# Fitting a Minibinder to a Nonpolar Site on an AcrR Regulator

A surface rich in aromatic and aliphatic side chains poses a problem of shape: many groups can shed water against it, but they must fit without crowding or stranding a polar atom. The site on this AcrR family transcriptional regulator from Pseudomonadota was such a surface.

Target sequence: MTDLRILRTKHAIRTAFLELLETQEFKQISVQDIADKAMINRNTFYKHYSGKSALASEMIADFKAEYAAMLQKRLATPNVTEAMQELAQGLFQKRRQLLALWKIDTRRHHLYQDMETMIKQTFIRQANNTFPDKTTDWDYQATLFAVNVLTTARYYFERDLIPPFPQVFHQWREMFAVMGVKI

Starting binder sequence: DEDYESMSAAELTERAFDKVERRAREAGASPGKVALILALFQLMLNWALFFYSPEEYKEYMRPLLRS

A model of the two together, with the target as the first chain:
Amino acid sequence: MTDLRILRTKHAIRTAFLELLETQEFKQISVQDIADKAMINRNTFYKHYSGKSALASEMIADFKAEYAAMLQKRLATPNVTEAMQELAQGLFQKRRQLLALWKIDTRRHHLYQDMETMIKQTFIRQANNTFPDKTTDWDYQATLFAVNVLTTARYYFERDLIPPFPQVFHQWREMFAVMGVKI
Amino acid sequence: DEDYESMSAAELTERAFDKVERRAREAGASPGKVALILALFQLMLNWALFFYSPEEYKEYMRPLLRS
């Protein structure tokens, strides 16, 4: 019973915070604003979080842990198209939370940049595994890839669509035919 | 006559870039367009690098060289 009540209250607080982020800057949102939106009093909020910064930190940490798990699951998925689809579907299910948290960009809270770093690190590990005899600096290519993936995800999430990562991958290949280069 | 099955990922990638460049020049692309095409080819390969294991990457690359 107590665990369920705690979970319900945390979900109400998190939902309220996300809804406020859709229309307001993180800096301008007060604990009172969150409590009012969640239909709780301030004392109930403080039973769970010391302030809005602690709330944002917990939500970002939880999302980063889930995202890291999604990236690692790629290694266990033998079919690349299925792996791309599973990643896209997993992120799509969390798109509202993701878009809202991406609006927070402060010294302490910067989920978009954290995800960019996570994608870059995964890219560099994969590239080093594929090219083990090269001492290539992958930072620039990893950066381009991370920006490409995150921009694609944002584009489709803002439109309530699952990012079609397999189709985006295929379309890059087809661009050569459009440019007169047959591969 | 090329033995693509025994090539490293690095060898396959080098050959693929050479092929793309050659095909672009054969299609009449200017030097600037060739540079753009090669840059776009790298962007495409980055998706394969991210998602594929080393062996899957090589399996992806081999058909590009045979076509």
């Amino acid at each position: 019973m107590t665990d369920l009540r705690i979970l319900r209250t945390k979900h109400a607080i998190r939902t309220a915070f996300l809804e406020l982020l859709e229309t307001q800057e993180f800096k301008q949102i007060s604990v009172q604003d969150i409590a009012d939106k969640a239909m709780i009093n301030r004392n109930t909020f403080y039973k769970h979080y010391s302030g809005k910064s602690a709330l944002a930190s917990e939500m970002i940490a939880d999302f980063k842990a889930e995202y890291a798990a999604m990236l690692q699951k790629r290694l266990a998925t033998p079919n690349v198209t299925e792996a791309m689809q599973e990643l896209a579907q997993g992120l799509f299910q969390k798109r509202r939370q993701l878009l809202a948290l991406w609006k927070i960009d402060t010294r302490r809270h910067h989920l978009y940049q954290d995800m960019e770093t996570m994608i870059k690190q995964t890219f560099i590990r994969q590239a080093n595994n594929t090219f083990p005899d090269k001492t290539t600096d992958w930072d620039y290519q990893a950066t381009l890839f991370a920006v490409n993936v995150l921009t694609t995800a944002r584009y489709y999430f803002e439109r309530d669509l699952i990012p079609p990562f397999p189709q985006v991958f295929h379309q890059w290949r087809e661009m050569f035919a459009v440019m007169g280069v047959k591969i | 006559d090329e033995d693509y099955e025994s090539m490293s990922a690095a060898e396959l990638t080098e050959r693929a870039f050479d092929k793309v460049e050659r095909r672009a020049r054969e299609a009449g692309a200017s030097p600037g367009k060739v540079a753009l095409i090669l840059a776009l080819f790298q962007l495409m390969l980055n998706w394969a690098l991210f998602f594929y294991s080393p062996e899957e990457y090589k399996e992806y690359m081999r058909p590009l060289l045979r076509s």

All structures and outcomes were computed, and none was measured in a laboratory. Each candidate made swaps in the 67-residue binder and was compared with the baseline, the best design up to that point.

## 1. Positions 37 and 41

Swapping isoleucine 37 to methionine and phenylalanine 41 to tyrosine left predicted binding about the same. On binder helix 3, both retained their target partners: Phe176, Met179 and Val181 for position 37, and Phe176 and Ile183 for position 41. This patch apparently accepted similar bulk.

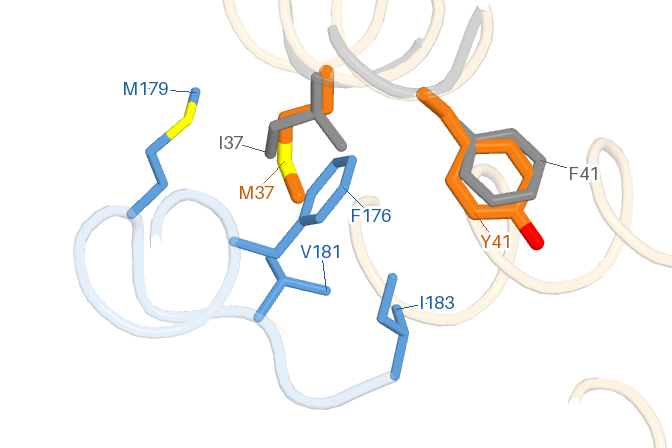
Isoleucine 37 to methionine and phenylalanine 41 to tyrosine, with old side chains gray, new ones orange, and target Phe176, Met179, Val181 and Ile183 blue. In every panel, a dashed line is a polar contact in that particular model; some don't hold up in repeat predictions, and the text doesn't count them.

## 2. Positions 47 and 60

With tryptophan 47 to methionine and tyrosine 60 to tryptophan, the candidate was predicted to bind about equally well. Flexible Met47, on helix 3, kept target Phe145, Phe165 and Phe169, trading Val149 and Val168 for Met84. On helix 4, Trp60 added target Trp172, possibly compensating.

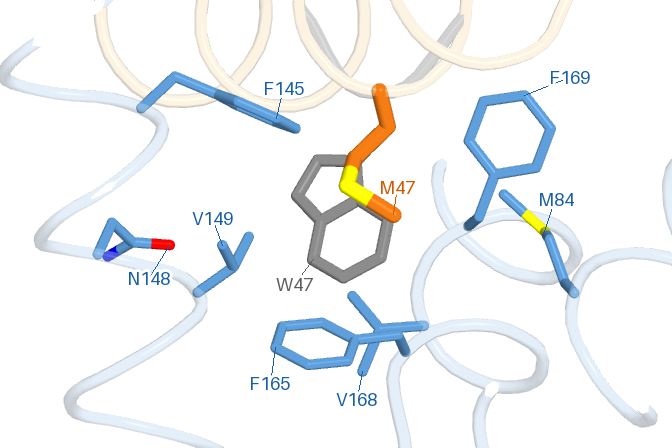
Tryptophan 47 to methionine among target Met84, Phe145, Val149, Phe165 and Phe169.

## 3. Positions 41 and 53

Phenylalanine 41 to leucine and serine 53 to asparagine made little difference to predicted binding. Leu41 lost target Ile183 but still covered Phe176, so an aromatic ring seemed unnecessary. Loop position 53 had only grazed the target, and asparagine found no lasting partner.

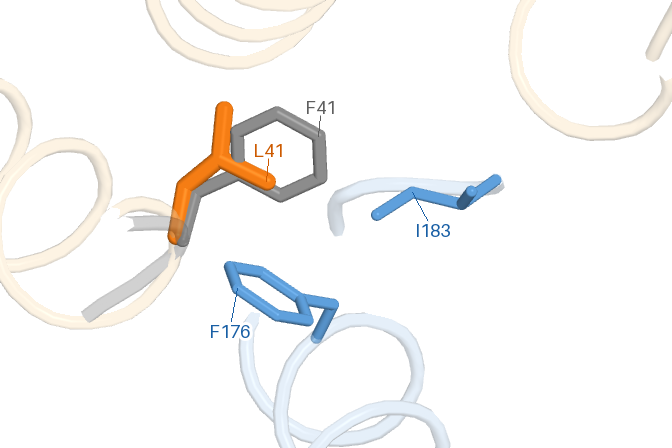
Phenylalanine 41 to leucine beside target Phe176 and Ile183.

## 4. Positions 48 and 57

Alanine 48 to tyrosine and tyrosine 57 to histidine gave a poorer predicted binder. On helix 3, alanine had touched target Phe169, whereas tyrosine made no consistent contact, perhaps being too large to fit. The smaller His57, on helix 4, kept target Thr130 but lost Phe131. Either swap could have been responsible.

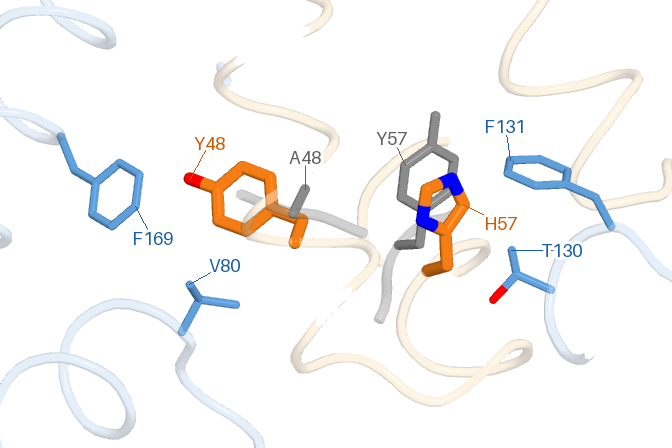
Alanine 48 to tyrosine and tyrosine 57 to histidine near target Val80, Thr130, Phe131 and Phe169.

## 5. Positions 50 and 54

The candidate carrying phenylalanine 50 to serine and proline 54 to leucine was predicted to bind far worse. Its placement was too uncertain to assign contacts. Phe50, on helix 3, had nestled among target Ile119, Thr122, Phe123 and Phe145, a space serine probably could not fill. Pro54, on helix 4, had rested against target Asn129 and Thr130.

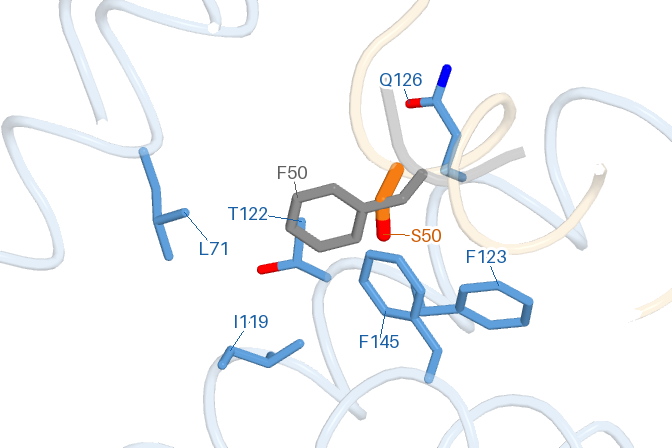
Phenylalanine 50 to serine among target Ile119, Thr122, Phe123 and Phe145.

## 6. Positions 46 and 49

Asparagine 46 to proline and leucine 49 to alanine produced a far poorer predicted binder. No reliable arrangement emerged. Asn46 had hydrogen-bonded to target Gln141, and Leu49 had covered target Phe123, Thr130 and Phe131. Proline may have distorted helix 3, while alanine offered less nonpolar surface.

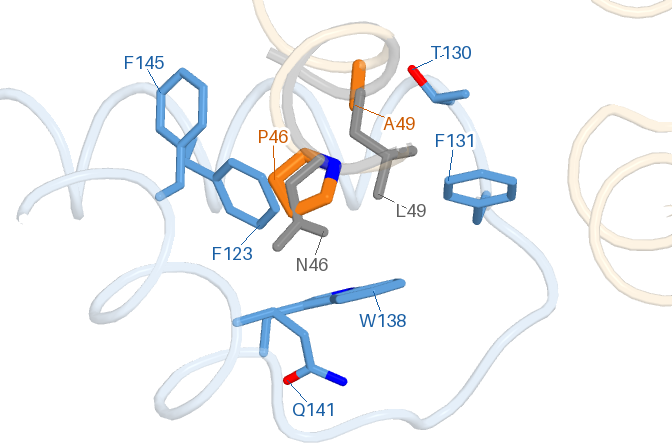
Asparagine 46 to proline and leucine 49 to alanine near target Phe123, Phe131 and Gln141.

## 7. Positions 50 and 57

After phenylalanine 50 to lysine and tyrosine 57 to phenylalanine, the design was predicted to bind far worse. The complex could not be modelled with confidence. Putting a charge into the nonpolar pocket around position 50 was plausibly costlier than removing the hydroxyl at 57, though the swaps were not separated.

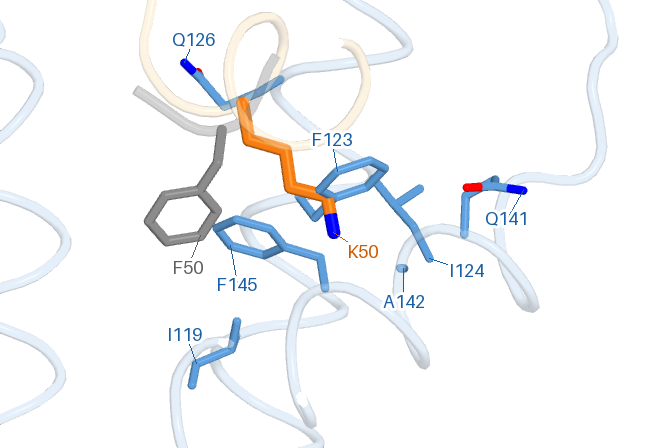
Phenylalanine 50 to lysine, laid onto the earlier design's pose, near target Ile119, Phe123 and Phe145.

## 8. Positions 24 and 56

Predicted binding was essentially unchanged by alanine 24 to methionine and glutamate 56 to aspartate. Met24 reached from helix 2 to press against target Val181, which alanine had only brushed. The shorter Asp56, on helix 4, lost marginal contacts with target Arg74, Pro78 and Val80. Both positions appeared peripheral.

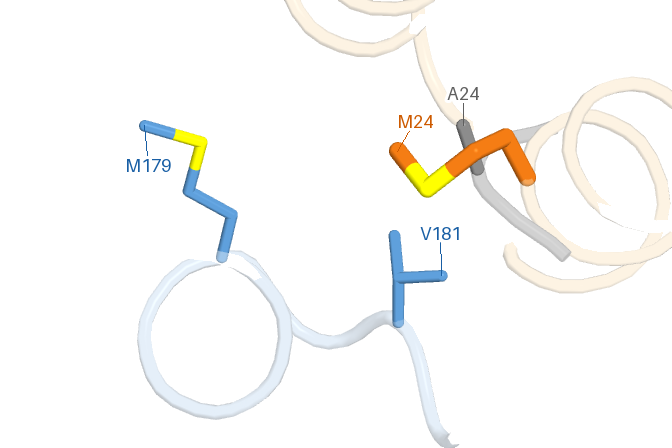
Alanine 24 to methionine beside target Met179 and Val181.

## 9. Positions 49 and 52

Leucine 49 to isoleucine and tyrosine 52 to leucine yielded a better predicted binder. Ile49 stayed against target Phe123 and Phe131 and exchanged Thr130 for Ala127. In the loop after helix 3, Leu52 gave up target Phe169 but kept Val80 and the hydrogen bond from its own backbone to Gln126.

Nearby, binder Trp47 gained target Met84 and binder Phe51 gained target Ala83, suggesting that the helix had settled differently. This candidate became the baseline.

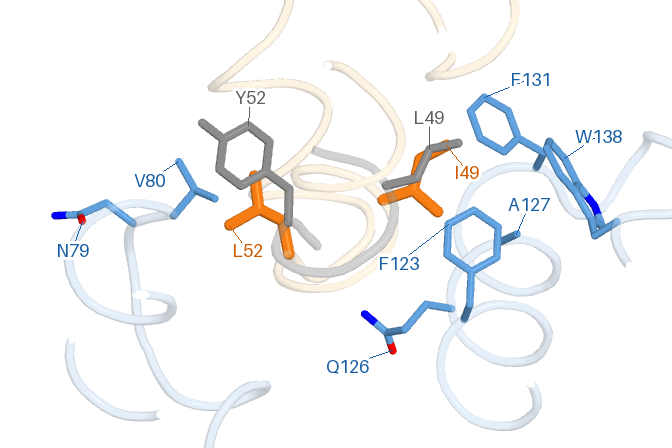
Leucine 49 to isoleucine and tyrosine 52 to leucine near target Val80, Phe123, Ala127 and Phe131.

## 10. Positions 33 and 52

With lysine 33 to arginine and leucine 52 to tyrosine, the design was a comparable predicted binder. Arg33, on helix 3, lost lysine's hydrogen bond to the backbone of target Met179. Tyr52 contacted target Val80 and Gln126 as leucine had. This reversal hinted that Ile49 explained the earlier gain, although the accompanying swap prevented a clean test.

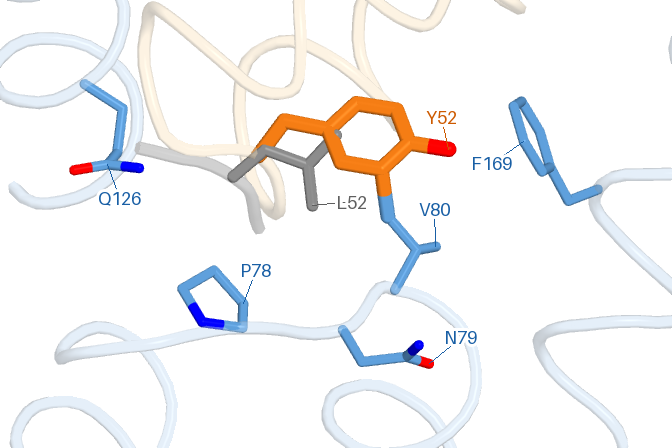
Leucine 52 to tyrosine near target Val80, Gln126 and Phe169.

## 11. Positions 33 and 46

The pairing of lysine 33 to methionine and asparagine 46 to serine was predicted to bind worse. Met33 disengaged from target Met179. The shorter Ser46 lay against target Phe123 and Phe145 but lost the hydrogen bond to Gln141. Because Arg33 had shed its own hydrogen bond without penalty, position 46 was the likelier cause.

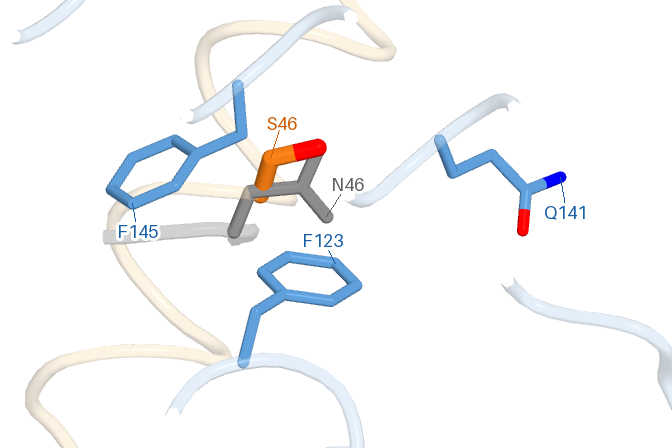
Asparagine 46 to serine beside target Phe123, Gln141 and Phe145.

## 12. Positions 33 and 60

Lysine 33 to arginine and tyrosine 60 to glutamate left the candidate predicted to bind much like the baseline. Arg33 made no persistent contact, and Glu60 gave up target Phe169 for a glancing approach to Arg173. Neither original contact seemed essential.

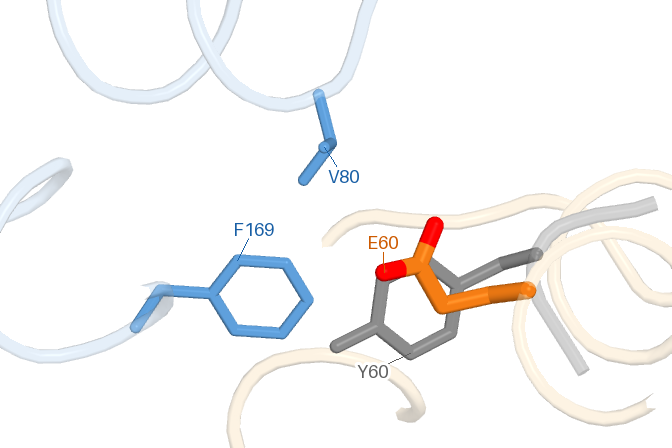
Tyrosine 60 to glutamate near target Val80 and Phe169.

## 13. Positions 48 and 50

A far poorer predicted binder resulted from alanine 48 to serine and phenylalanine 50 to valine. Ser48 merely skimmed target Val80, as alanine had skimmed Phe169. Val50 kept target Phe123 and Phe145 but lost Leu71, Ile119, Thr122 and the backbone hydrogen bond to Gln126. Nonpolar character without sufficient reach was apparently inadequate.

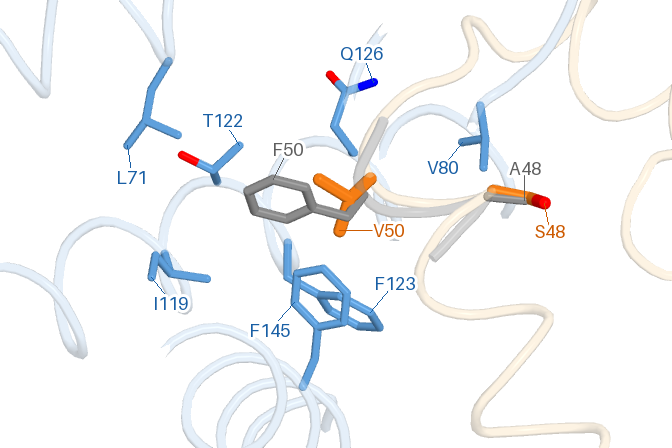
Alanine 48 to serine and phenylalanine 50 to valine near target Leu71, Val80, Ile119, Phe123 and Phe145.

## 14. Positions 48 and 63

With alanine 48 to leucine and proline 63 to arginine, the candidate was predicted to bind better. Leu48 turned a faint contact with target Phe169 into firm packing, perhaps filling a gap that suited neither bulky tyrosine nor small, polar serine. Arg63, on helix 4, only brushed target Lys182, while proline had had no regular partner. Both swaps entered the baseline.

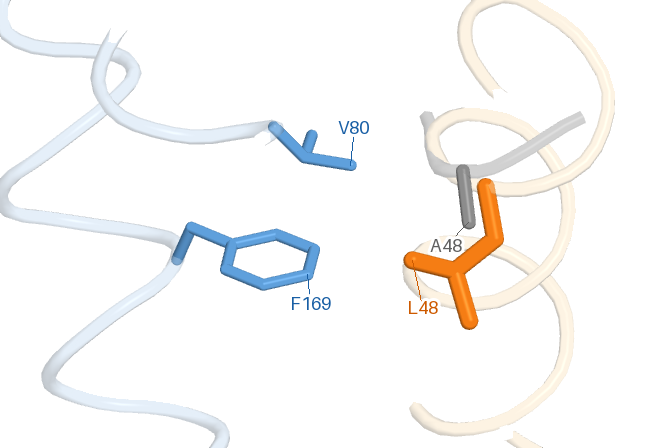
Alanine 48 to leucine beside target Val80 and Phe169.

## 15. Positions 43 and 63

Leucine 43 to glutamine and arginine 63 to proline had little effect on predicted binding. Gln43, on helix 3, lay against target Trp172 as leucine had, suggesting room for a polar tip. Pro63 grazed target Lys182 just as arginine had.

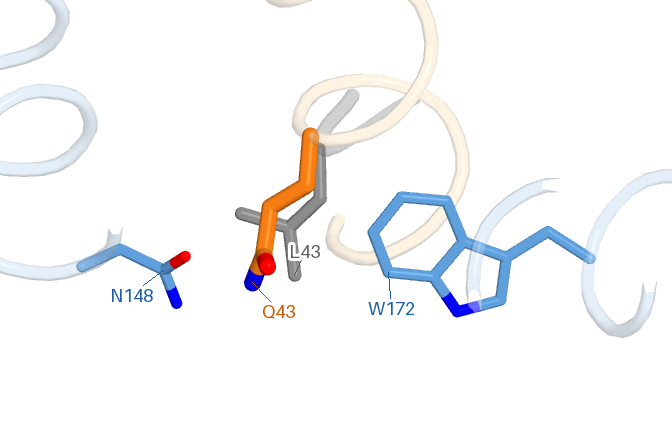
Leucine 43 to glutamine beside target Asn148 and Trp172.

## 16. Positions 56 and 63

Glutamate 56 to glutamine and arginine 63 to proline gave a similar predicted binder. Gln56 preserved the contact with target Pro78, which apparently needed no charge, and Pro63 lost the light touch on target Lys182. Arg63 had now twice been removed without net cost, pointing to Leu48 as the likelier source of the gain, though neither reversal was made alone.

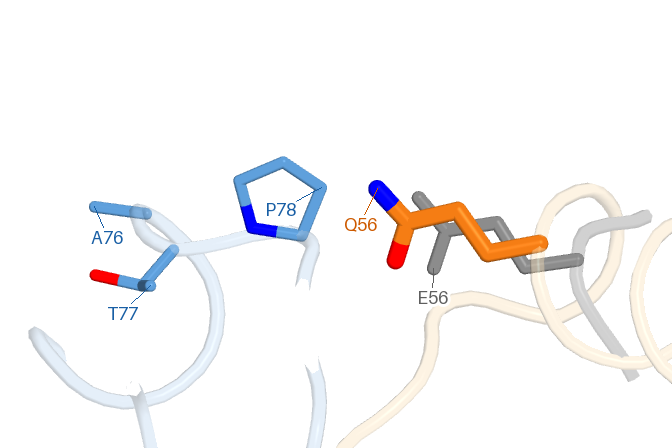
Glutamate 56 to glutamine near target Ala76, Thr77 and Pro78.

## 17. Positions 41 and 51

Combining phenylalanine 41 to glycine with phenylalanine 51 to methionine made a far poorer predicted binder. Gly41 lost target Ile183 and scarcely reached Phe176. At the end of helix 3, Met51 retained target Arg74, Val80, Ala83 and Met84, while its backbone hydrogen bond moved from Ala76 to Arg74. Glycine, which leaves a void and destabilizes helices, was the stronger suspect.

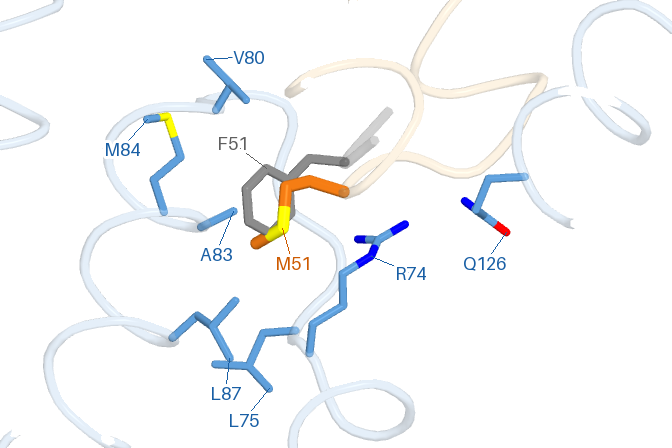
Phenylalanine 51 to methionine among target Arg74, Val80, Ala83 and Met84.

## 18. Positions 50 and 52

Given phenylalanine 50 to glutamate and leucine 52 to proline, the design was predicted to bind far worse. Glu50 formed a salt bridge with target Arg74 but abandoned Leu71, Ile119 and Thr122. Pro52 kept target Val80 and lost Pro78, and both positions lost their backbone hydrogen bonds to target Gln126. The ion pair apparently could not offset these losses.

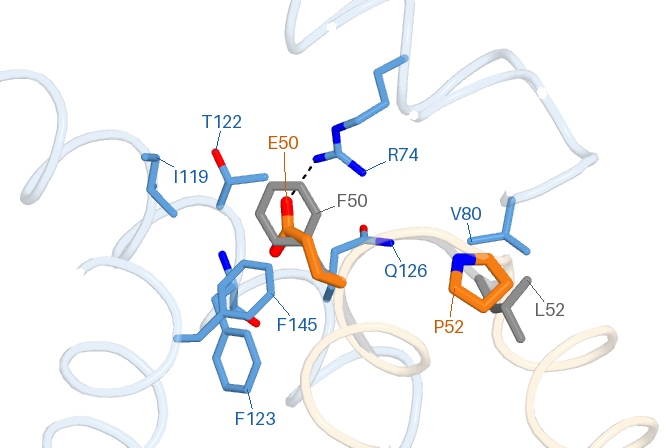
Phenylalanine 50 to glutamate and leucine 52 to proline near target Arg74, Val80, Phe123, Gln126 and Phe145.

## The final design

Candidate 14 was the best overall, carrying Leu48, Ile49, Leu52 and Arg63. It was a far better predicted binder than the starting design, with a confidently modelled interface.

Final binder sequence: DEDYESMSAAELTERAFDKVERRAREAGASPGKVALILALFQLMLNWLIFFLSPEEYKEYMRRLLRS

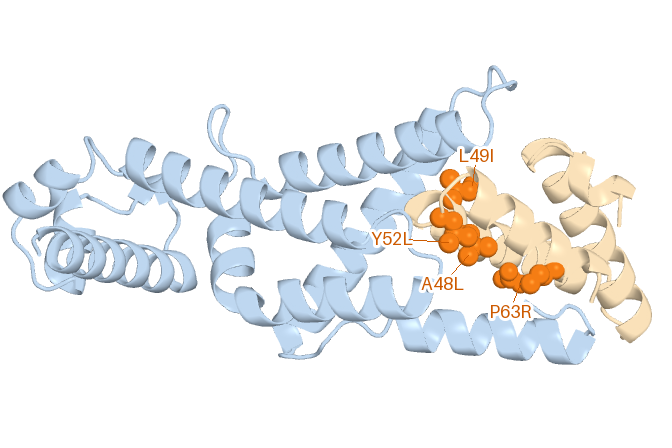
The final complex, with the target pale blue, the binder pale orange and side chains that differ from the start as orange spheres.

## What the target wants

The predictions favored a closely fitted nonpolar face on binder helix 3. Phe50 filled the pocket formed by target Leu71, Ile119, Thr122, Phe123 and Phe145, and every candidate replacing it was predicted to bind far worse. Beside it, the favored design placed medium aliphatic side chains: Leu48 against target Phe169, and Ile49 against target Phe123, Ala127 and Phe131.

Large nonpolar groups at binder positions 41, 47 and 51 covered the patches around target Phe176, Phe165 and Val80, respectively. The predictions also favored keeping binder Asn46 for its hydrogen bond to target Gln141, and the backbone at 50 and 52 within reach of target Gln126. Binder positions 43, 56, 60 and 63 tolerated polar side chains.

Although swaps were always paired, the predictions argued against small or charged residues at 50, tyrosine at 48, glycine at 41, and proline at 46 or 52.